Q: What is the target, and where is its binding site?

A: It is a cupin domain protein from Rhodobacterales. The site lies mostly on beta strands, with a short helical stretch and a few loop residues. All structures and binding effects here are computed predictions, not measurements.

Q: Here is the target sequence: MYKTITKAVLALLLSSTLAFAHDGERPTEHKGVSVSDRNALELGAQIPAMEGFQVRIRTVTVEPGGIVAAHDHSTRPGAYFVVRGDGINEYRADGTKVLVPAGTAVLEGREVDHWIVNEGGEAVFFVFDIVPVE

The mutations go into a 76-residue minibinder, which starts as: QQQLSPGSRIALRALREFVEAFYEYSEGELTLRELRRVLRRIERAARSRDLNAQQRNFLNGLVRMLRAFEEWAESQ

The predicted pose of the binder on its target:
């Protein structure tokens, strides 16, 4: 008679276990991520040798429990600056995990391949990168 | 050597100061007061009449980023 209740409890336990088990997996989809304040500056008008490139800036907001999907920076070197939050967990493709608190600047050179898990309150990053003009 | 307009020089300097200051702050080599000084310089730069619209919009974006950080830092 309590089989339905038992299934619900088991599902909650499995959900909790799966959430922790996913820390080491390479997520392919964003969860709880929004992007705002997109802007760009074409660099050719600033530095003629940089014709065909632009610098982009944007605000990335990650909800509690949110995930920035895995991505690399081989074609978009840049940086992000954590401006709000309780610290986010950055995972790199080499298996390292780093807690990145607010007030931190993180360089994203061509070798960077990573994803982010926010286990704290709402996190906000300011992001910039240099890419070709589309 | 290169022919950079006054607005181009202003925009590039502001970007450099933003990146350098925030990085130094994150390394513990710059105080919050010094970072606020950078914010005020970028705010003044964003009001220059030498900027075209794209340059001004970009600098205003940098200002918004630094203001948001300043507000967070003050709440600590």
């Amino acid at each position: 008679m309590y089989k339905t209740i038992t299934k619900a409890v088991l599902a909650l336990l499995l959900s909790s276990t799966l959430a922790f088990a996913h820390d080491g997996e390479r997520p392919t989809e964003h969860k709880g991520v929004s992007v705002s304040d997109r802007n760009a500056l074409e660099l050719g008008a600033q530095i003629p040798a940089m014709e065909g490139f632009q610098v982009r800036i944007r605000t990335v907001t990650v909800e509690p429990g949110g995930i920035v999907a895995a991505h690399d920076h081989s074609t978009r070197p840049g940086a992000y600056f954590v401006v709000r939050g309780d610290g986010i967990n950055e995972y790199r493709a080499d298996g390292t995990k780093v807690l990145v608190p607010a007030g931190t600047a993180v360089l994203e050179g061509r070798e960077v391949d990573h994803w982010i898990v926010n286990e704290g309150g709402e996190a906000v990053f300011f992001v910039f990168d240099i890419v070709p003009v589309e | 050597q290169q022919q950079l307009s006054p607005g181009s020089r202003i925009a590039l300097r502001a970007l450099r100061e933003f990146v350098e200051a925030f990085y130094e702050y994150s390394e513990g080599e710059l105080t919050l007061r010094e970072l606020r000084r950078v914010l005020r310089r970028i705010e003044r730069a964003a009001r220059s009449r030498d900027l075209n619209a794209q340059q001004r919009n970009f600098l205003n974006g940098l200002v918004r980023m630094l203001r948001a950080f300043e507000e967070w830092a003050e709440s600590q």

Is F58I likely to make this binder stickier toward the target?

A: No, it is predicted to be less sticky. The mutation trades an aromatic ring in binder helix 3 for a smaller, branched side chain. Neither design can be placed reliably on the target, so contacts offer no explanation.

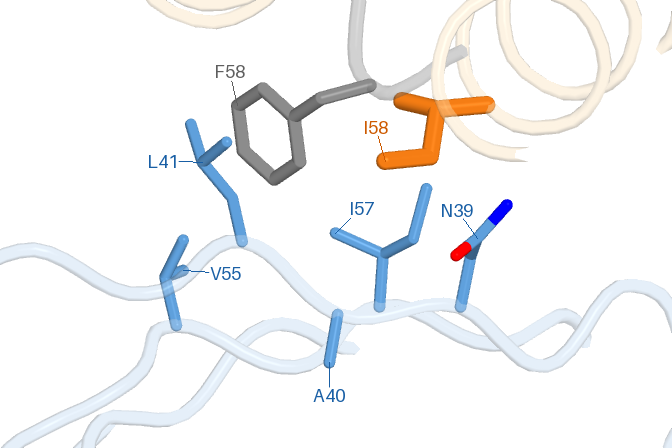
F58I is shown with target Asn39, Leu41, Val55 and Ile57, with the old side chain gray, the new one orange and target residues blue. These views use one predicted model apiece and draw its polar contacts as dashes; the text goes by what most predictions agree on, which may be fewer bonds.

Q: Can the L4E mutant out-bind the starting design?

A: No, the prediction is roughly a tie. A binder loop exchanges a hydrophobic leucine for a charged glutamate, and there is still no settled binding position. The starting design remains the current lead.

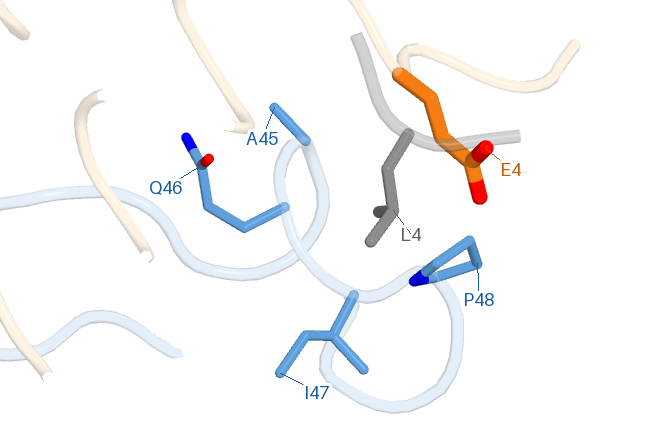
L4E is shown with target Ala45, Gln46, Ile47 and Pro48.

Q: What would you anticipate for binding from S8E+M65F?

A: A predicted decline. Binder helix 1 gains a negative charge, and helix 3 swaps a flexible methionine for a rigid ring. Without a dependable model of the complex, neither can be singled out.

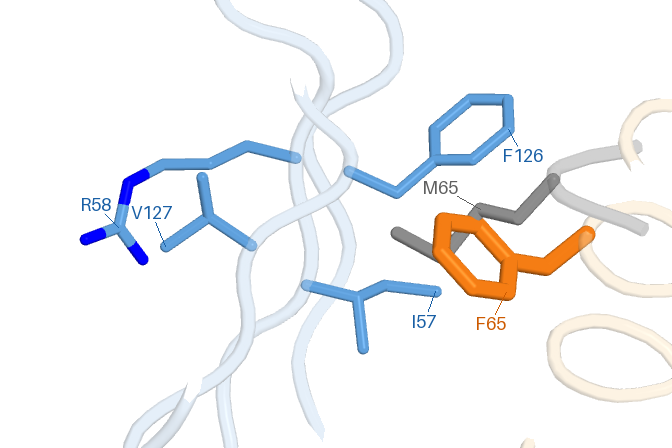
M65F is shown with target Ile57, Arg58, Phe126 and Val127.

Q: True or false: compared with the current lead, A11D+L62M changes binding very little.

A: False; predicted binding deteriorates. Aspartate generally suits a helix less well than alanine, while methionine keeps binder position 62 hydrophobic. The binder's placement stays uncertain, and so does the cause.

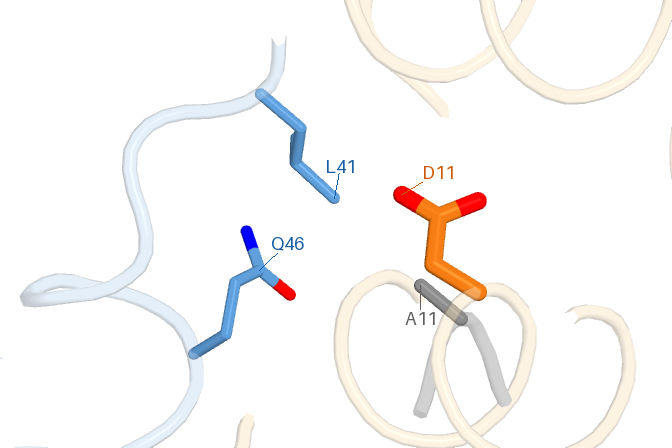
A11D is shown with target Leu41 and Gln46.

Q: Is F58R+R64W likely to make the binder stickier?

A: No, it is expected to be less sticky. Binder helix 3 exchanges a ring for a positive charge at one position and does the opposite at another. There are no trustworthy contacts to compare.

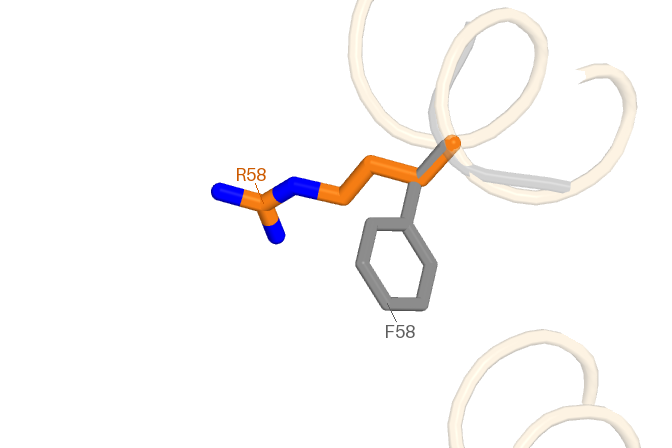
F58R is shown with the old binder laid onto the new pose and no target residue near enough to draw.

Q: Can Y23F+Q55R out-bind the current lead?

A: Yes, by a large predicted margin, and the binder now takes a definite position. In its helix 1, Phe23 rests against target Ala79, Phe81, Ala105 and Leu107. In helix 3, Arg55 only grazes target Leu41, Ala45 and Gln46. Removing tyrosine's hydroxyl plausibly lets the ring enter a nonpolar patch, though this pair cannot separate the two effects. Both mutations are carried forward.

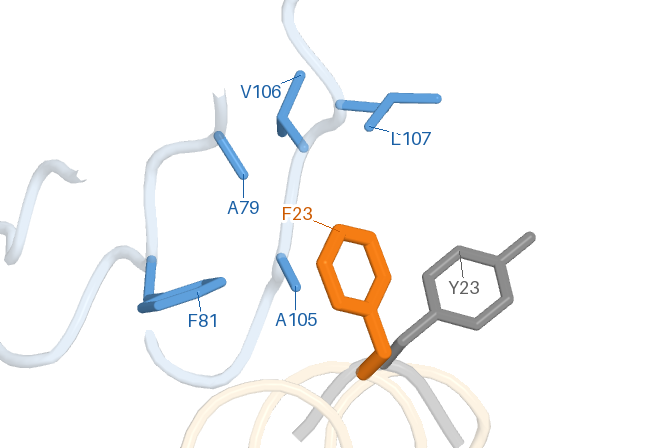
Y23F is shown with target Ala79, Phe81, Ala105, Val106 and Leu107.

Q: What outcome would you anticipate from F23V?

A: A large decline in predicted binding. The binder loses the ring that lies against target Ala79, Phe81, Ala105 and Leu107, along with its defined position. Valine is also hydrophobic, but is probably too short to fill that space.

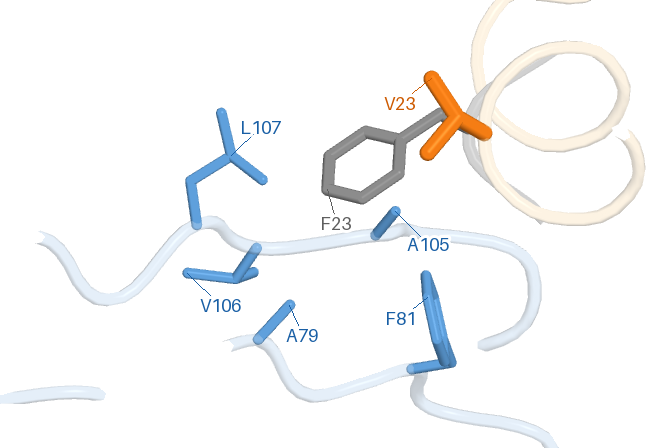
F23V is shown with target Ala79, Phe81, Ala105 and Leu107.

Q: True or false: R55K makes little difference to binding.

A: False; modelled binding deteriorates sharply. Binder Arg55 only brushes target Leu41, Ala45 and Gln46, yet with lysine no reliable complex emerges. Positive charge alone seems insufficient, but such light contacts do not explain so large a loss.

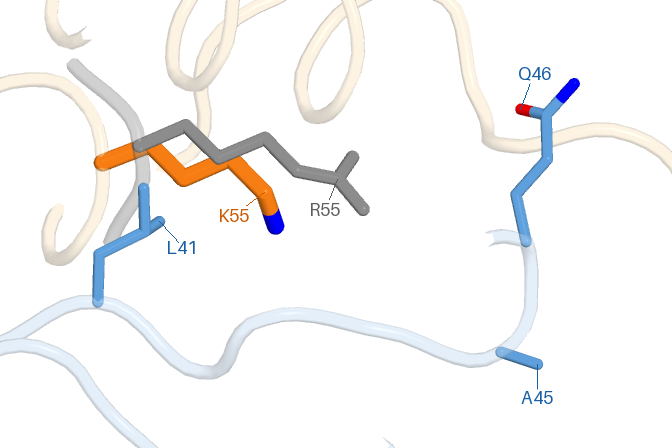
R55K is shown with target Leu41, Ala45 and Gln46.

Q: Is F22Y+Q54D likely to make the binder stickier?

A: No, it is predicted to be far less sticky, and its placement becomes uncertain. In the current lead, Phe22 lies against target Phe81 and Phe126, while Gln54 skims target Ala40 and Glu42. A hydroxyl among those rings could be costly, as could a negative charge near Glu42. Either or both may be responsible.

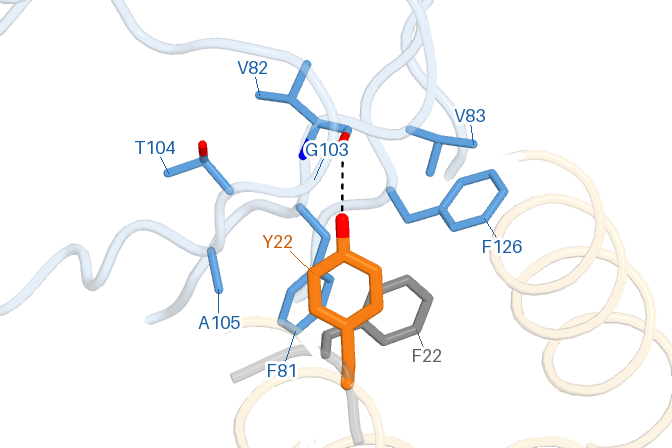
F22Y is shown with target Phe81, Val83, Ala105 and Phe126.

Q: Can V19I+E24D out-bind the current lead?

A: Yes, it is predicted to, and it becomes the current lead. Both mutations are conservative changes in binder helix 1. Val19 touches target Phe128, whereas Ile19 has no consistent partner in this model, and binder position 24 has none before or after. The contacts leave the gain unexplained.

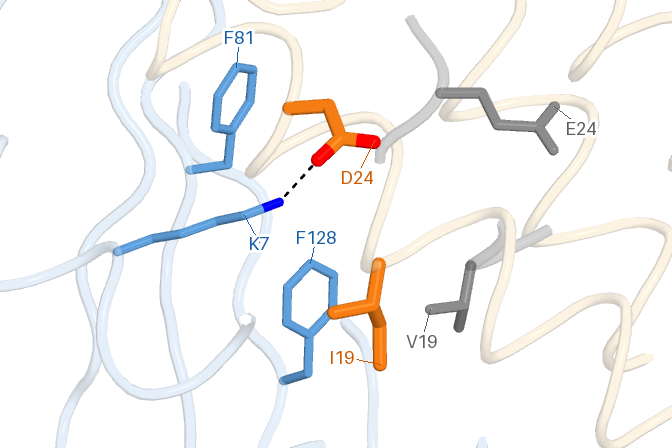
V19I+E24D is shown with target Lys7, Phe81 and Phe128.

Q: What would you anticipate from R55Q?

A: A predicted improvement, so the restored glutamine is kept. Both Arg55 and Gln55 hydrogen-bond to target Gln46 in this comparison, and the differences lie elsewhere. Binder Gln54 gains contact with target Leu41 and a hydrogen bond to the Glu42 backbone, and binder Leu62 meets target Ile57. Binder Ser8 loses its bond to the backbone of target Ala45. The shorter glutamine may let helix 3 sit more snugly.

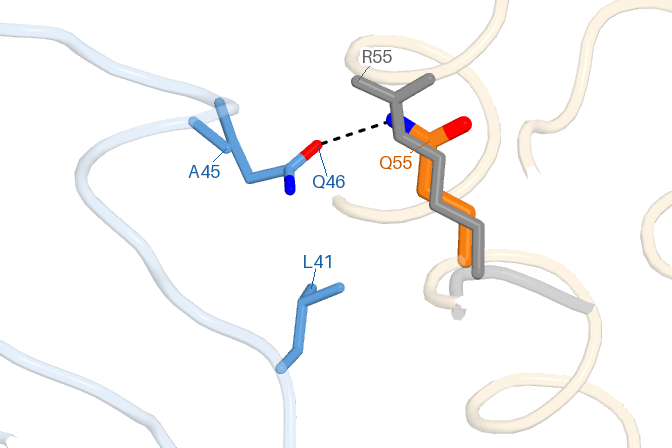
R55Q is shown with target Leu41, Ala45 and Gln46.

Q: True or false: W72Y changes binding very little.

A: False; computed binding deteriorates. In binder helix 3, Trp72 covers target Val83, Ala102 and Gly103, while tyrosine touches Val83, Arg84 and Ala102. Binder Phe69 picks up target Phe81 and Gly103, but binder Phe23 loses Phe81 and binder Phe58 loses target Asn39. The smaller ring may shift the packing across the interface.

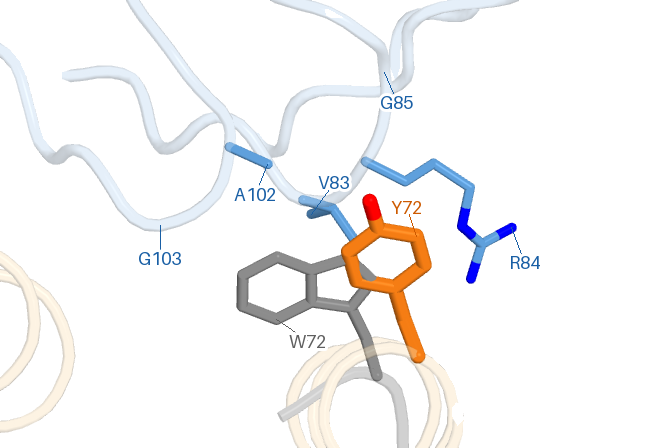
W72Y is shown with target Val83, Arg84, Ala102 and Gly103.

Q: Is S26A+M65F likely to make the binder stickier?

A: No, the prediction is much less sticky, with no clear binding position. Binder Ser26 sits against target Thr104 and Ala105 and hydrogen-bonds to the Ala105 backbone. Binder Met65 lies along target Ile57, Arg58 and Phe126. Alanine lacks the hydroxyl and phenylalanine lacks methionine's flexibility, but this mutant cannot apportion the damage.

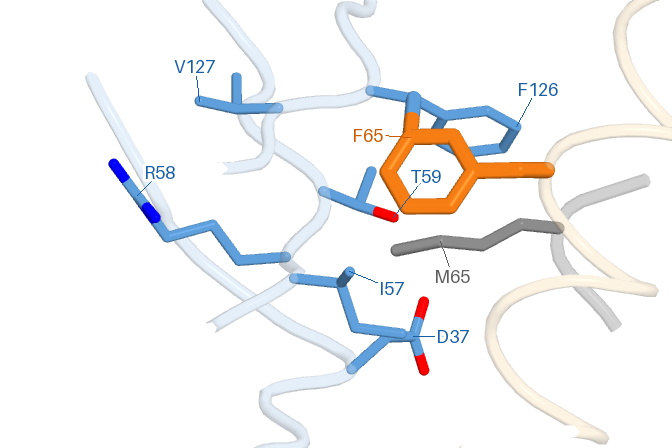
M65F is shown with target Asp37, Ile57, Arg58 and Phe126.

Q: Can S8R+F23M out-bind the current lead?

A: No, it is predicted to fall far short. Binder Met23 keeps target Ala105 and Leu107 but gives up the ring's contacts with Ala79, Phe81 and Val106. At binder position 8, arginine hydrogen-bonds to the backbone of target Ala45, where serine bonds to Gln46, and binder Leu4 leaves target Ile47. Poorer filling of the nonpolar patch would agree with F23V, although S8R may contribute.

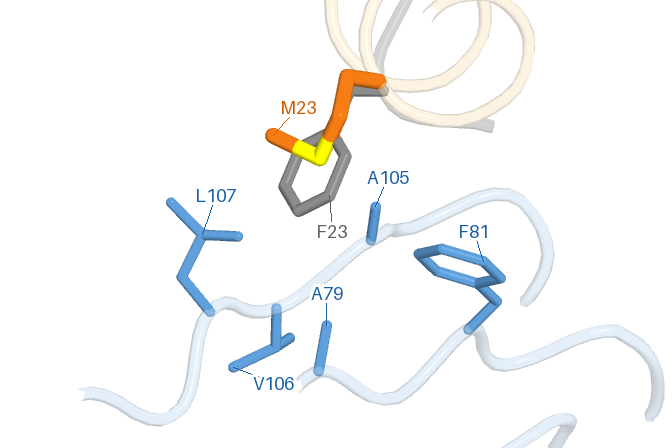
F23M is shown with target Ala79, Phe81, Ala105, Val106 and Leu107.

Q: What would you anticipate from A11V+I19V?

A: Essentially no change in predicted binding, so the current lead stays. In binder helix 1, Val11 presses on target Leu41, which alanine hardly reaches, and both Ile19 and Val19 touch target Phe128 in these models. Binder Phe69 gains target Gly103, while binder Gln54 loses its packing and hydrogen bond with target Glu42. The gains and losses may cancel.

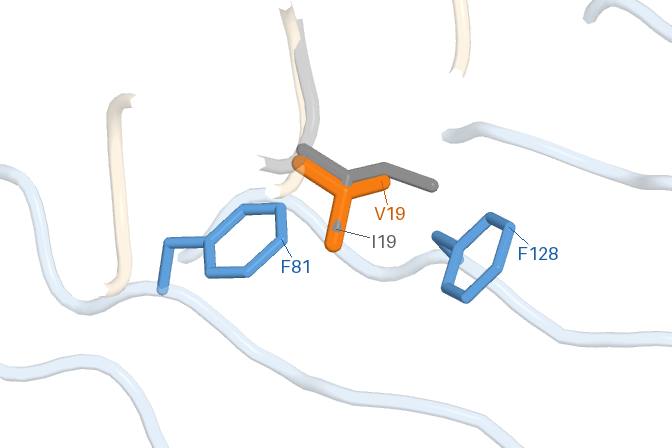
I19V is shown with target Phe81 and Phe128.

Q: True or false: I19V alone changes binding very little.

A: True, by prediction, and the current lead keeps Ile19. Valine retains target Phe128 and adds Phe81, and binder Leu15 also reaches Phe128, without clear benefit. Either branched side chain seems adequate. This suggests that E24D may have mattered in V19I+E24D, although binder position 55 differs between the comparisons.

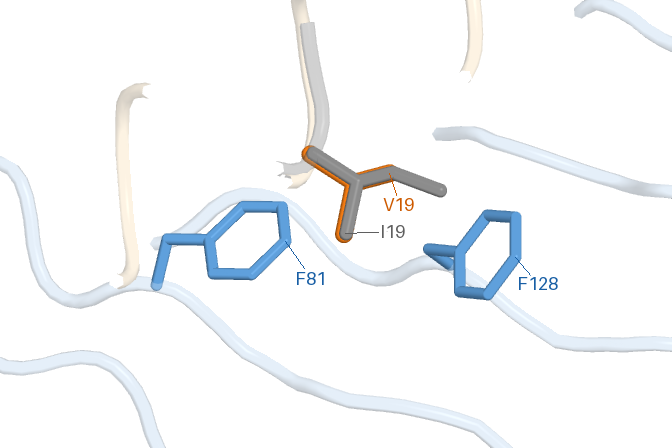
I19V is shown with target Phe81 and Phe128.

Q: Is Q55L likely to make the binder stickier?

A: No, it is expected to be far less sticky. Leucine touches target Leu41 but cannot make glutamine's hydrogen bond to target Gln46. Binder Leu4, Tyr25 and Gln54 also part from target Ile47, Gly103 and Leu41, respectively. Since glutamine and arginine can both make that bond in the models, while lysine fares badly, the position probably needs a polar group of suitable geometry.

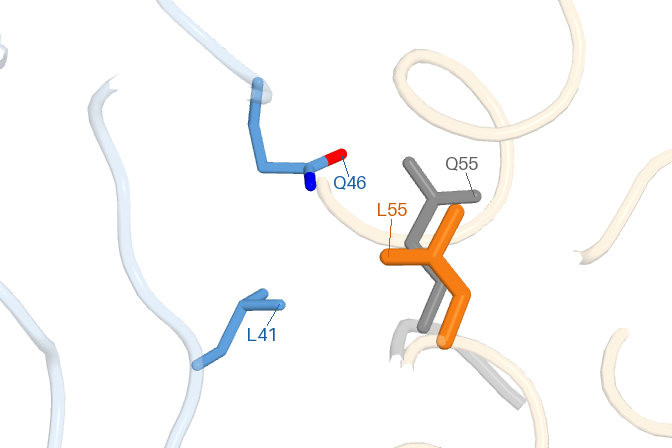
Q55L is shown with target Leu41 and Gln46.

Q: Can S26A alone out-bind the current lead?

A: No, its predicted binding falls far short. Binder Ala26 still touches target Thr104 but loses both the packing against Ala105 and the hydrogen bond to its backbone. Binder Met65 also loses target Arg58. A new salt bridge from binder Arg64 to target Asp37 and a bond from binder Ser8 to the target's Ala45 backbone do not compensate. The serine hydroxyl appears to pin helix 1 to a target strand.

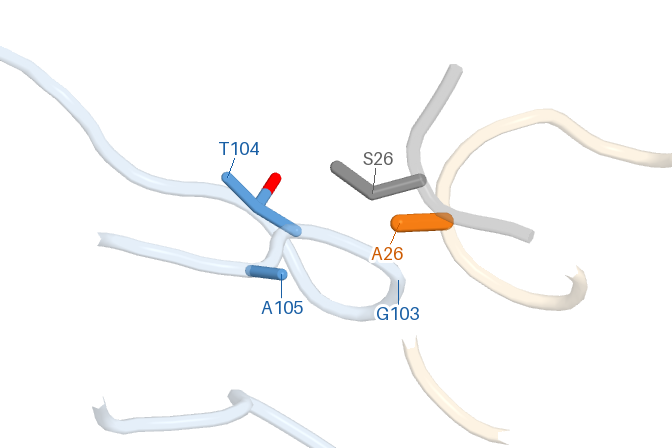
S26A is shown with target Gly103, Thr104 and Ala105.

Q: Which design is best overall?

A: The current lead after R55Q, which is predicted to bind far better than the start and has a confidently modelled interface. With position 55 back to glutamine, its net mutations are V19I+Y23F+E24D.

Its sequence is: QQQLSPGSRIALRALREFIEAFFDYSEGELTLRELRRVLRRIERAARSRDLNAQQRNFLNGLVRMLRAFEEWAESQ

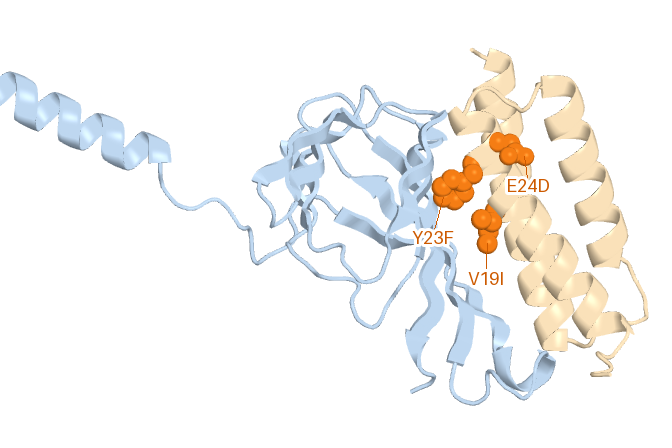
The whole final complex is shown with the target pale blue, the binder pale orange and the side chains that differ from the start as orange spheres.

Q: What does this target want from a binder?

A: The predictions favor two helices that lay hydrophobic side chains across the target's strands. On binder helix 1, Phe23 fills the patch formed by target Ala79, Phe81, Ala105, Val106 and Leu107, and is the likeliest source of the large gain, though Y23F is never tested alone. Binder Phe22 meets target Phe81 and Phe126, and either isoleucine or valine at binder position 19 suits target Phe128.

On binder helix 3, Phe58, Leu62 and Met65 gather around target Ile57, while binder Phe69 and Trp72 cover target Val83. Two polar anchors are also favored: binder Ser26 bonding to the backbone of target Ala105, and binder Gln55 bonding to target Gln46.

In the binder, the predictions argue against valine at 23, alanine at 26, leucine or lysine at 55, and tyrosine at 72. F22Y, Q54D, F23M, S8R and M65F are suspect, but appear only in pairs. Overall, the models favor keeping the fitted rings and well-placed hydrogen bonds over simply adding contacts.